# Shaping a minibinder for FabG

A loop phenylalanine stands out at this site on 3-oxoacyl-[acyl-carrier-protein] reductase FabG, an enzyme of fatty acid synthesis. The site also offers methionines, other nonpolar side chains and several arginines.

The target sequence is: MDFNGKHIVVTGASSGIGLVSAQMFAARGARVSMLARRRNVLDEAVSGIGANAVGFATDVGDKAQLEQALDDAAAHFGPIEGLFANAGLTGGFTPAVSFDPDVFEETIRVNLTSVFWAIQKVLPAMIEAKKGAILVTGSMGSKRGMAMNPAYVASKHGVLGLARAIAVEMAPHNIRCNCIIPGFIRTEALDRIPPEQQGKIEARIPQRRMGTSEELAEVAAFLLSDAASHVTGQDWAVDGGVLESIEV

The starting binder, 68 residues long, is: MYSDEERERLFLEMLAHLEEMGNEEFFSFVDTHVVDFSSDADEEDFKRHVDQGIDYWLENILKPDLEK

A model of the two together, with the target as the first chain:
């Protein structure tokens, strides 16, 4: 087992790449604390994994809720050894001149500030253990602009910088911090798009297909595992080559 | 807020219209609304994002095009 009972916390764990990653980590011997907002969706996800998972209904944008959930996770499975800070919002879609400032601030709070809160909360135990692994979810918007998405892009550029700061500062304590950058990842929502339009999207990808959540989760698993012991401060795209293409 | 059925219909009409206008318009919109955000957002947040895109398209792209 790659994880050999390692306690990993995953935020945004009830759907999408968070859920698939939590499932994969548990299947590889991790004990997984799954944080998500909606209790009923979270409970179903936890039930599907079984005894190696526990769920805590949590709004990561609420500092007190997040800190309580992390305390409860540590009480349940012991010290937190890995953190996958994956929860996020899309951050709205509106021209910058009329973009709602409250949506901007909420997006920063959830996508960026809450990631720092979670990191700050787990660091003392990792420093004491002289070991830890932290992964944050970036975006292609961490490295490119996207019109009418100023909150999302600012938040995702910020989370990349945060990961680099933590990686450099914590390296002497044997704590690693990396950013994973999802490209075009096939989800249930995208399966509803007609095949012709899906084909146009795929033609933009150098590999000519969308990635799967499992392909992303494999990279997340590696970056959180001891096999990545000399990998820190990195931002790894799982994008089939999109960010390195001129057509991007 | 659009119903699930109206959202899906309007979304498909939007994609077809953008494609008819040109590949650059189609992919500019797709890059921001369809693929990148679906990987890390919950379903309700994604629906809200799509509805905002449909509203923007209706008001700023389709309506001006039809009034030519």
């Amino acid at each position: 087992m790659d994880f050999n009972g390692k306690h990993i916390v995953v935020t945004g764990a009830s759907s999408g790449i968070g859920l698939v990653s939590a499932q994969m980590f548990a299947a590889r011997g991790a004990r997984v604390s799954m944080l998500a907002r909606r209790r009923n969706v979270l409970d179903e996800a936890v039930s599907g994994i079984g005894a190696n998972a526990v769920g805590f209904a949590t709004d990561v944008g609420d500092k007190a809720q997040l800190e309580q959930a992390l305390d409860d996770a540590a009480a349940h499975f012991g010290p937190i050894e890995g953190l996958f800070a994956n929860a996020g919002l899309t951050g709205g879609f509106t021209p910058a001149v009329s973009f709602d400032p409250d949506v901007f601030e909420e997006t920063i709070r959830v996508n960026l500030t809450s990631v720092f809160w979670a990191i700050q909360k787990v660091l003392p135990a990792m420093i004491e253990a002289k070991k830890g692994a932290i992964l944050v979810t970036g975006s292609m918007g961490s490295k490119r602009g996207m019109a009418m998405n100023p909150a999302y892009v600012a938040s995702k550029h910020g989370v990349l910088g945060l990961a680099r700061a933590i990686a450099v500062e914590m390296a002497p304590h044997n704590i690693r911090c990396n950013c994973i950058i999802p490209g075009f990842i096939r989800t249930e929502a995208l399966d509803r798009i007609p095949p012709e339009q899906q084909g146009k999207i795929e033609a933009r990808i150098p590999q000519r297909r969308m990635g799967t959540s499992e392909e992303l989760a494999e990279v997340a698993a590696f970056l959180l595992s001891d096999a990545a012991s000399h990998v820190t401060g990195q931002d790894w795209a799982v994008d089939g080559g999109v960010l390195e293409s001129i057509e991007v | 807020m659009y119903s699930d059925e109206e959202r899906e219909r309007l979304f498909l009409e939007m994609l077809a219209h953008l494609e008819e206008m040109g590949n650059e318009e189609f992919f500019s919109f797709v890059d921001t609304h369809v693929v990148d955000f679906s990987s890390d957002a919950d379903e309700e947040d994604f629906k809200r994002h799509v509805d905002q895109g449909i509203d923007y398209w209706l008001e700023n792209i389709l309506k001006p095009d039809l009034e030519k």

Every structure and binding outcome here is a computed prediction, and none comes from an experiment. Each mutant is compared with the baseline, the best design up to that point.

## The second helix and the loop after it

What happens with histidine in place of the binder's Asp42? Predicted affinity is about the same, and the baseline stays. The loop aspartate only grazes the target's Arg37 and Arg38, so there may be little to lose, though the mutant's pose is too uncertain to interpret.

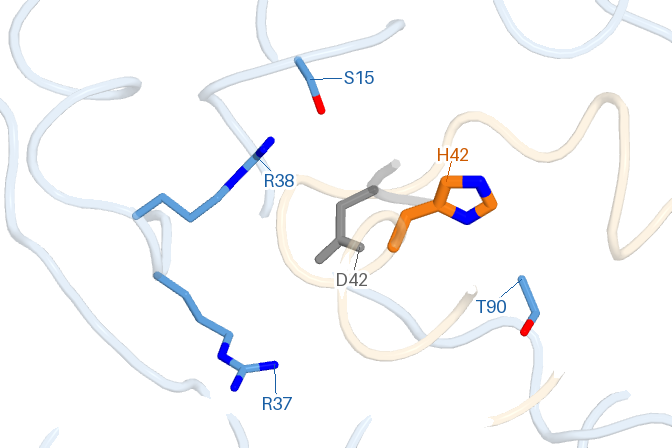
Histidine (orange) in place of Asp42 (gray), with target residues including Arg37 and Arg38 in blue. Dashes in these pictures mark polar contacts in a single prediction; the text follows the consensus of the predictions, so the two can differ.

Does isoleucine in place of Val34, in the second helix, matter? Predicted binding hardly moves, so valine stays. Valine rests against the target's Leu190, whereas isoleucine finds no lasting partner. Elsewhere, binder Phe29 gains a contact with target Phe93 and binder Leu12 loses one with target Pro194.

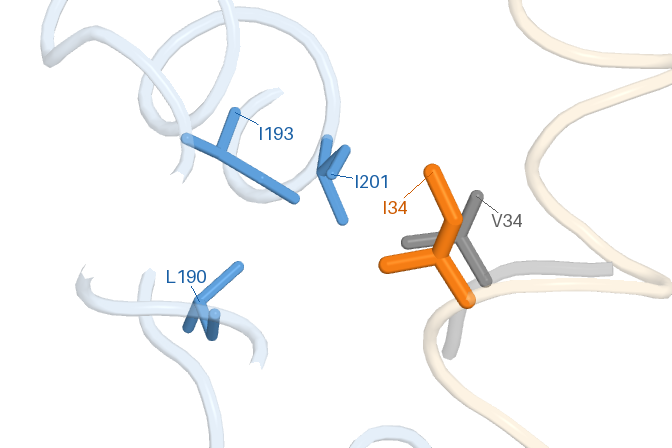
Isoleucine in place of Val34, near the target's Leu190, Ile193 and Ile201.

How about tyrosine in place of Asp36, further along that helix? The prediction is level, and the baseline stands. A hydrogen bond to the target's Ser139 gives way to contact with its Thr90, while binder Thr32 leaves target Met146. The exchange appears roughly even.

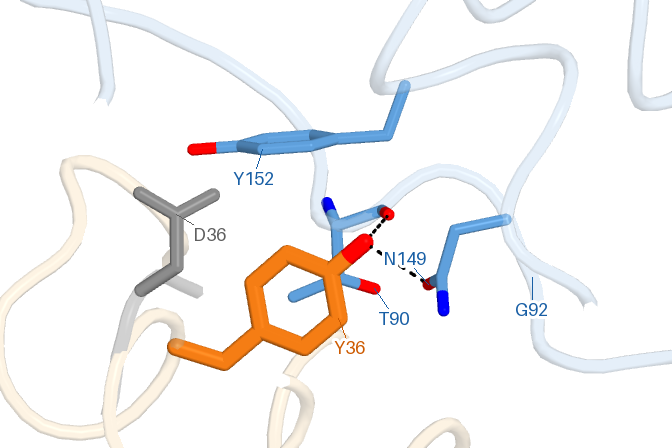
Tyrosine in place of Asp36, near target Thr90 and Tyr152, with the old binder overlaid on the new pose.

What follows from leucine in place of Asp31 together with glutamine in place of Asp40? This mutant is predicted to bind more tightly and becomes the baseline. In the helix, position 31 trades a salt bridge with the target's Arg204 for nonpolar contact with its Ile201. In the loop, glutamine lies against target Thr137, where aspartate had only marginal contacts, and binder Ser38 gains a hydrogen bond to target Thr187. Better packing may outweigh the lost charge pair, but neither replacement can be credited alone.

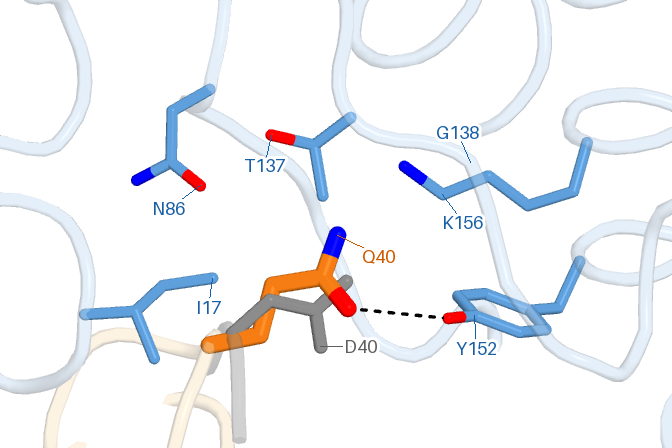
Glutamine in place of Asp40, among the target's Ile17, Thr137 and Tyr152.

What does tyrosine in place of Phe37 do to the second helix's fit? It brings a large predicted loss, so phenylalanine stays. The original ring sits against the target's Thr90 and Tyr152, and the mutant cannot be placed reliably. Perhaps the added hydroxyl finds neither room nor a hydrogen-bonding partner.

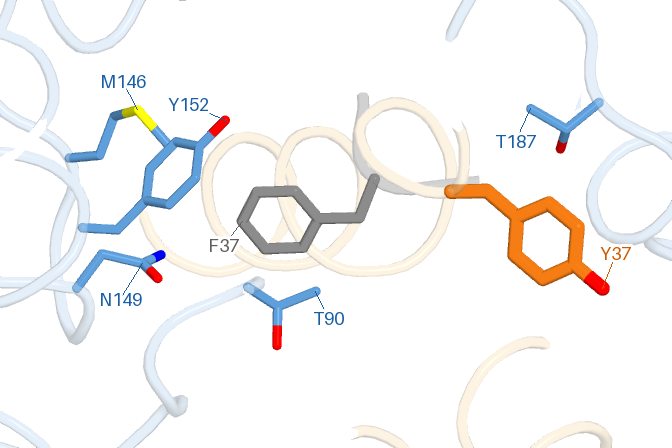
Tyrosine in place of Phe37, beside the target's Thr90, Met146 and Tyr152.

And isoleucine in place of Asp36? Predicted affinity is much higher, and this replacement is carried forward. The hydrogen bond to target Ser139 goes, and isoleucine nestles against target Met140 and Phe184. Binder Thr32 also gains a hydrogen bond to target Arg204, and binder Phe37 reaches target Met146. Since tyrosine here touched a different residue without a predicted gain, this patch seems to suit a compact aliphatic side chain.

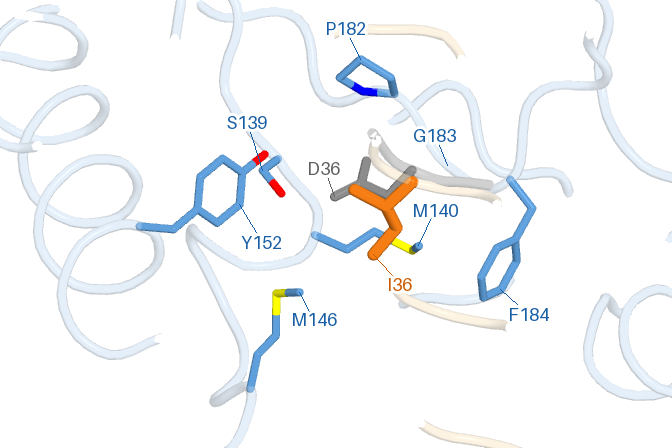
Isoleucine in place of Asp36, with the target's Ser139, Met140 and Phe184.

## Polar contacts around the interface

What comes of glutamine in place of Leu12 and threonine in place of Asp45, in the first and third helices? The pair is expected to hurt binding and is dropped. Glutamine hydrogen-bonds to the backbone of target Arg192, which leucine only brushed. Threonine still touches target Leu89 and Thr90 but lacks aspartate's hydrogen bonds to Thr90, and the binder's Asp42 and Glu43 lose salt bridges to target Arg38. Those losses may outweigh the gains, although the replacements cannot be judged separately.

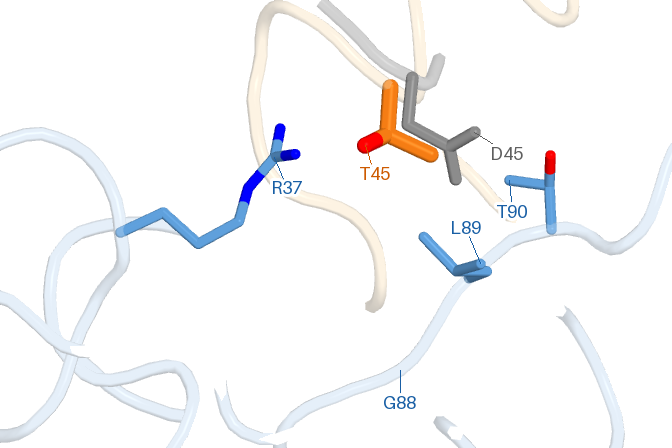
Threonine in place of Asp45, beside the target's Leu89 and Thr90.

How does the binder's loop respond to lysine in place of Ser39? The mutant is predicted to bind far more weakly, and serine stays. Serine fits against the target's Ile17 and Ile185, with a backbone-to-backbone hydrogen bond to Ile17. Lysine instead meets target Gly16 and Thr187, and binder Asp42 loses its salt bridge to target Arg38. A long, positive side chain plausibly dislodges the loop.

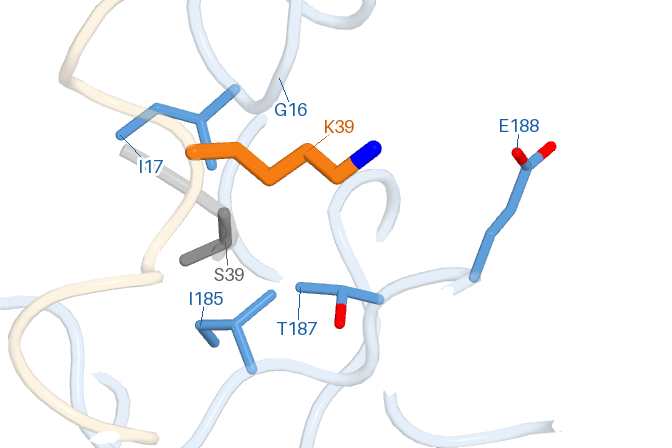
Lysine in place of Ser39, near the target's Gly16, Ile17, Ile185 and Thr187.

What about arginine in place of Glu8 with glutamine in place of Glu43? Predicted binding is essentially unchanged, and the baseline stays. In the first helix, position 8 goes from a salt bridge with target Arg192 to facing it with a like charge. In the third, position 43 loses its salt bridge to target Arg38. Binder Val35 gains contact with target Met210, but the contacts do not readily explain the level result.

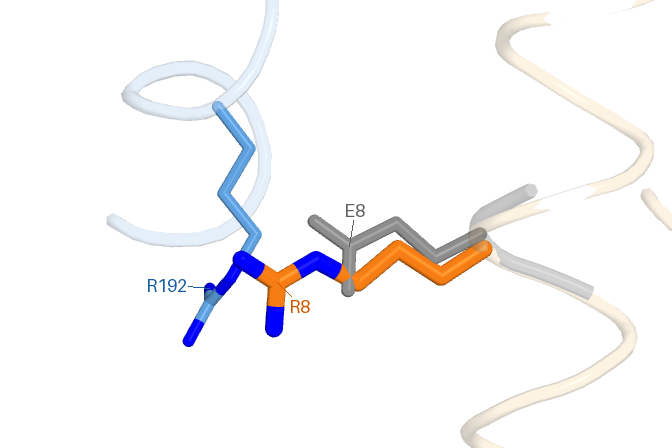
Arginine in place of Glu8, next to the target's Arg192.

Does alanine in place of Gln40 make a difference? Hardly any is predicted, and glutamine remains. Glutamine touches the target's Ile17 and Pro182, whereas alanine scarcely reaches Ile17, and binder Leu15 gains contact with target Gln197. A long side chain appears dispensable at this loop position.

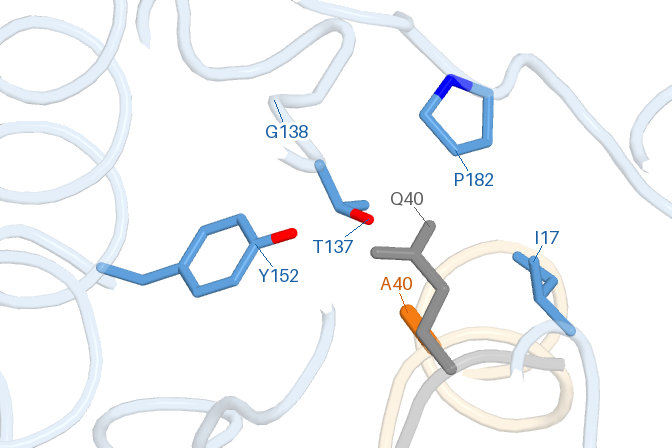
Alanine in place of Gln40, with the target's Ile17, Tyr152 and Pro182.

## The helices along the target's loops

What is the effect of leucine in place of Thr32, in the second helix? Predicted affinity is lower, so threonine is kept. Both touch target Phe184, but leucine has no hydroxyl to hydrogen-bond with target Arg204. Binder Ser28 loses its bond to that arginine too, suggesting that a polar side chain here supports a small network.

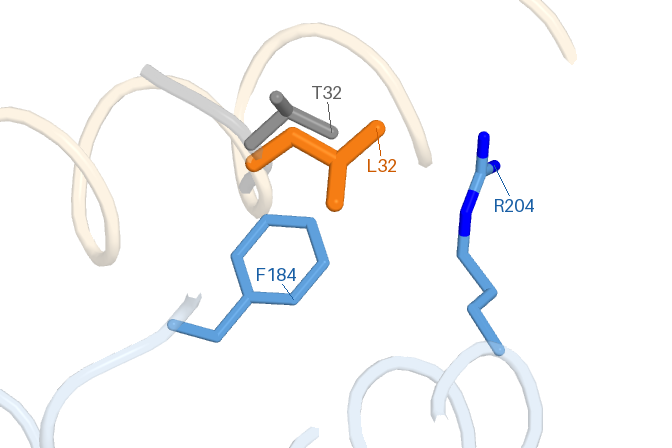
Leucine in place of Thr32, near the target's Phe184 and Arg204.

How does threonine in place of Phe37 fare? It gives a predicted loss and is set aside. Threonine keeps contact with the target's Thr90 and Tyr152 but not its Met146, and the binder's Ser38, Gln40 and Asp42 also lose contacts. Taken with the tyrosine mutant, this suggests a space suited to a full ring without a polar tip.

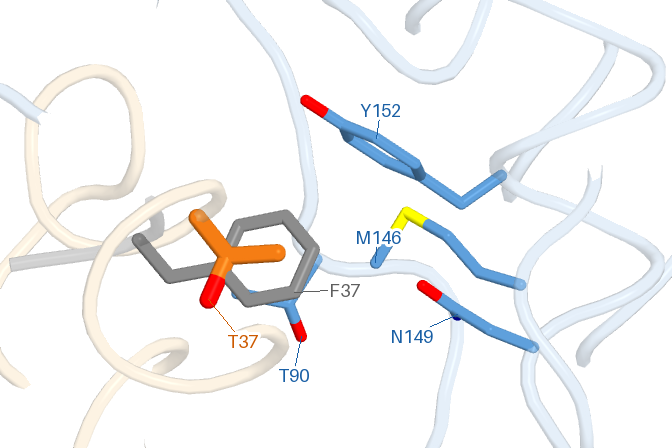
Threonine in place of Phe37, among the target's Thr90, Met146 and Tyr152.

What of serine in place of Gln52, in the third helix? The mutant is predicted to bind about as well as the baseline, which stands. Glutamine hydrogen-bonds to the backbone of target Phe93, while serine simply touches that residue and binder His33 loses contact with it. The hydrogen bond seems replaceable.

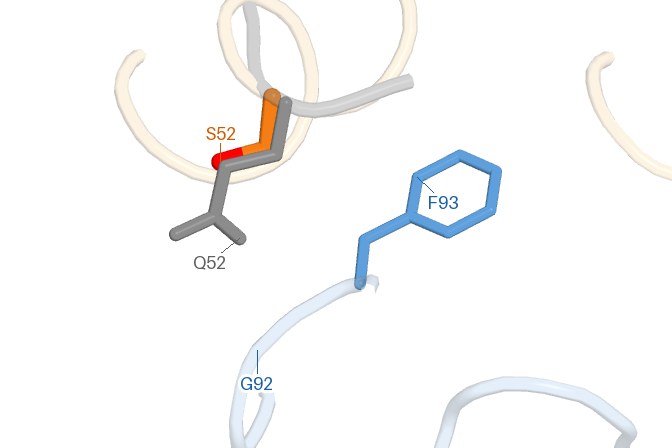
Serine in place of Gln52, beside the target's Gly92 and Phe93.

One turn on, what does proline in place of Tyr56 do? It is expected to hurt binding greatly, so tyrosine stays. The ring lies against the target's Pro95 and Met148, and the mutant has no dependable modelled arrangement. Proline removes that aromatic surface and lacks the backbone hydrogen a helix relies on, and either could be responsible.

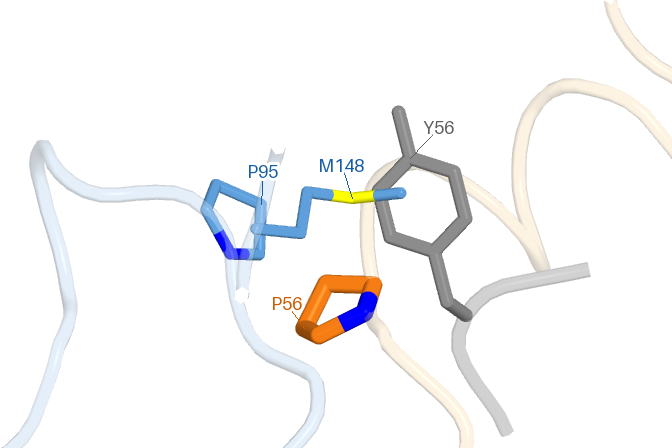
Proline in place of Tyr56, overlaid on the earlier design's pose near target Pro95 and Met148.

## The start of the second helix and the flanking helices

What happens with arginine in place of Phe26? Predicted affinity falls steeply, and the baseline is retained. This second-helix phenylalanine contacts the target's Phe93 and Met148. Such nonpolar neighbors probably compensate a charged group poorly for lost water, but the mutant's position is too uncertain to confirm this.

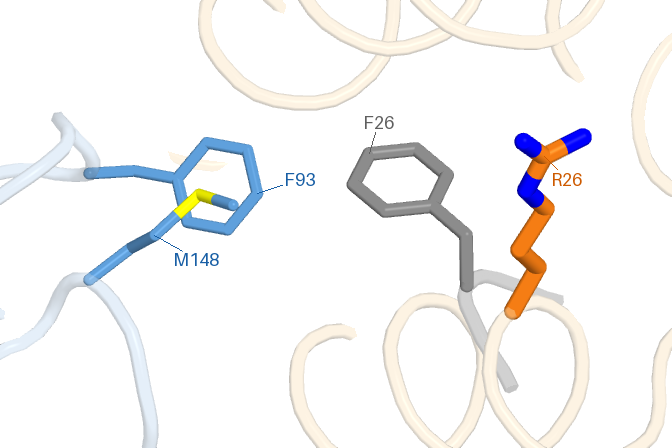
Arginine in place of Phe26, with the target's Phe93 and Met148.

And next door, leucine in place of Phe27? Here there is a predicted gain, making a new baseline. Phenylalanine touched target Gln197, while leucine lies against target Lys200, whose long hydrocarbon stem can accept nonpolar contact. Binder Val35 gains target Met210, yet binder Glu19 loses its salt bridge to Lys200 and binder Phe26 leaves target Phe93. These mixed changes offer no clear explanation.

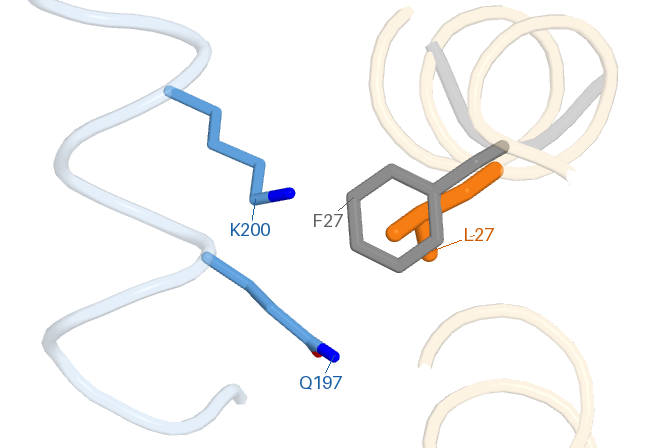
Leucine in place of Phe27, near the target's Gln197 and Lys200.

What results from histidine in place of Phe11 along with glutamine in place of Glu43? The mutant is predicted to bind much more weakly, and neither replacement is kept. In the baseline, first-helix Phe11 just skims target Ile193 and Glu43 pairs with target Arg38, while the mutant's contacts cannot be read with confidence. Glutamine at 43 appeared earlier in a neutral pair, so suspicion falls on the histidine, though no mutant isolates it.

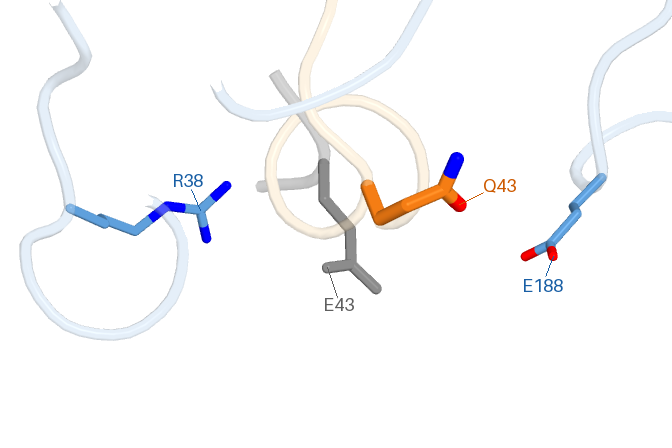
Glutamine in place of Glu43, with the target's Arg38 and Glu188.

How does isoleucine in place of Phe29 compare? It is expected to help binding and joins the baseline. Isoleucine keeps the ring's contacts with the target's Phe93 and Ala147 but gives up Met148. Binder Phe26 now meets both Phe93 and Met148, and binder Val30 reaches Phe93. The smaller side chain may let its helix neighbors settle closer, even as the binder's Ser28 and Asp45 lose some hydrogen bonding.

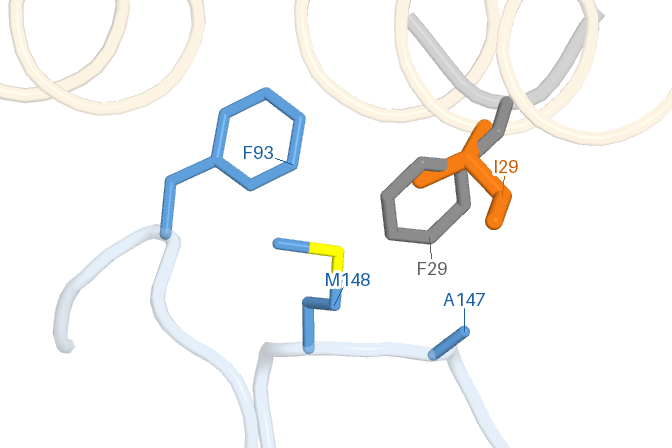
Isoleucine in place of Phe29, beside the target's Phe93, Ala147 and Met148.

## The whole interface

The best design overall has leucine in place of Phe27 and of Asp31, isoleucine in place of Phe29 and of Asp36, and glutamine in place of Asp40. It is predicted to bind far more tightly than the start, with a confidently modelled interface.

Its sequence is: MYSDEERERLFLEMLAHLEEMGNEEFLSIVLTHVVIFSSQADEEDFKRHVDQGIDYWLENILKPDLEK

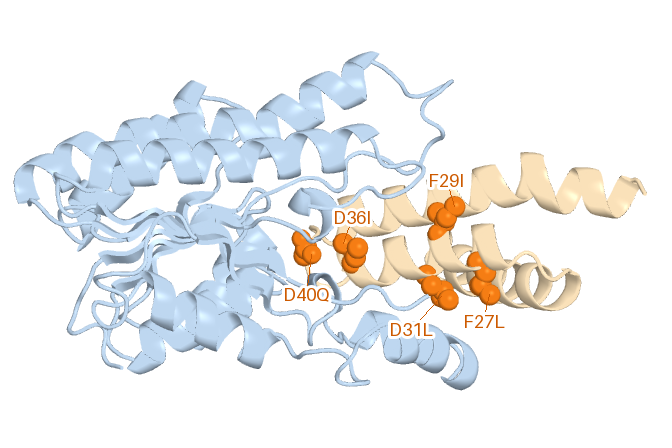
The final complex, with the target pale blue, the binder pale orange and side chains that differ from the start as orange spheres.

The predictions favor a largely nonpolar second helix. They prefer isoleucine at binder position 36 against the target's Met140 and Phe184, phenylalanine at 37 against its Thr90, Met146 and Tyr152, and phenylalanine at 26 against its Phe93 and Met148. Aliphatic side chains outrank phenylalanine at 27 and 29, while leucine at 31 has support only as part of a pair. On the third helix, they favor keeping Tyr56 against target Pro95 and Met148.

Among polar positions, they favor Thr32 bonded to target Arg204, a small Ser39 against target Ile17 and, less certainly, Asp45 bonded to target Thr90. Binder positions 34, 40, 42 and 52 tolerate the single replacements tried. The changes to avoid are long positive side chains at 26 or 39, proline at 56, leucine at 32, tyrosine or threonine at 37 and possibly histidine at 11.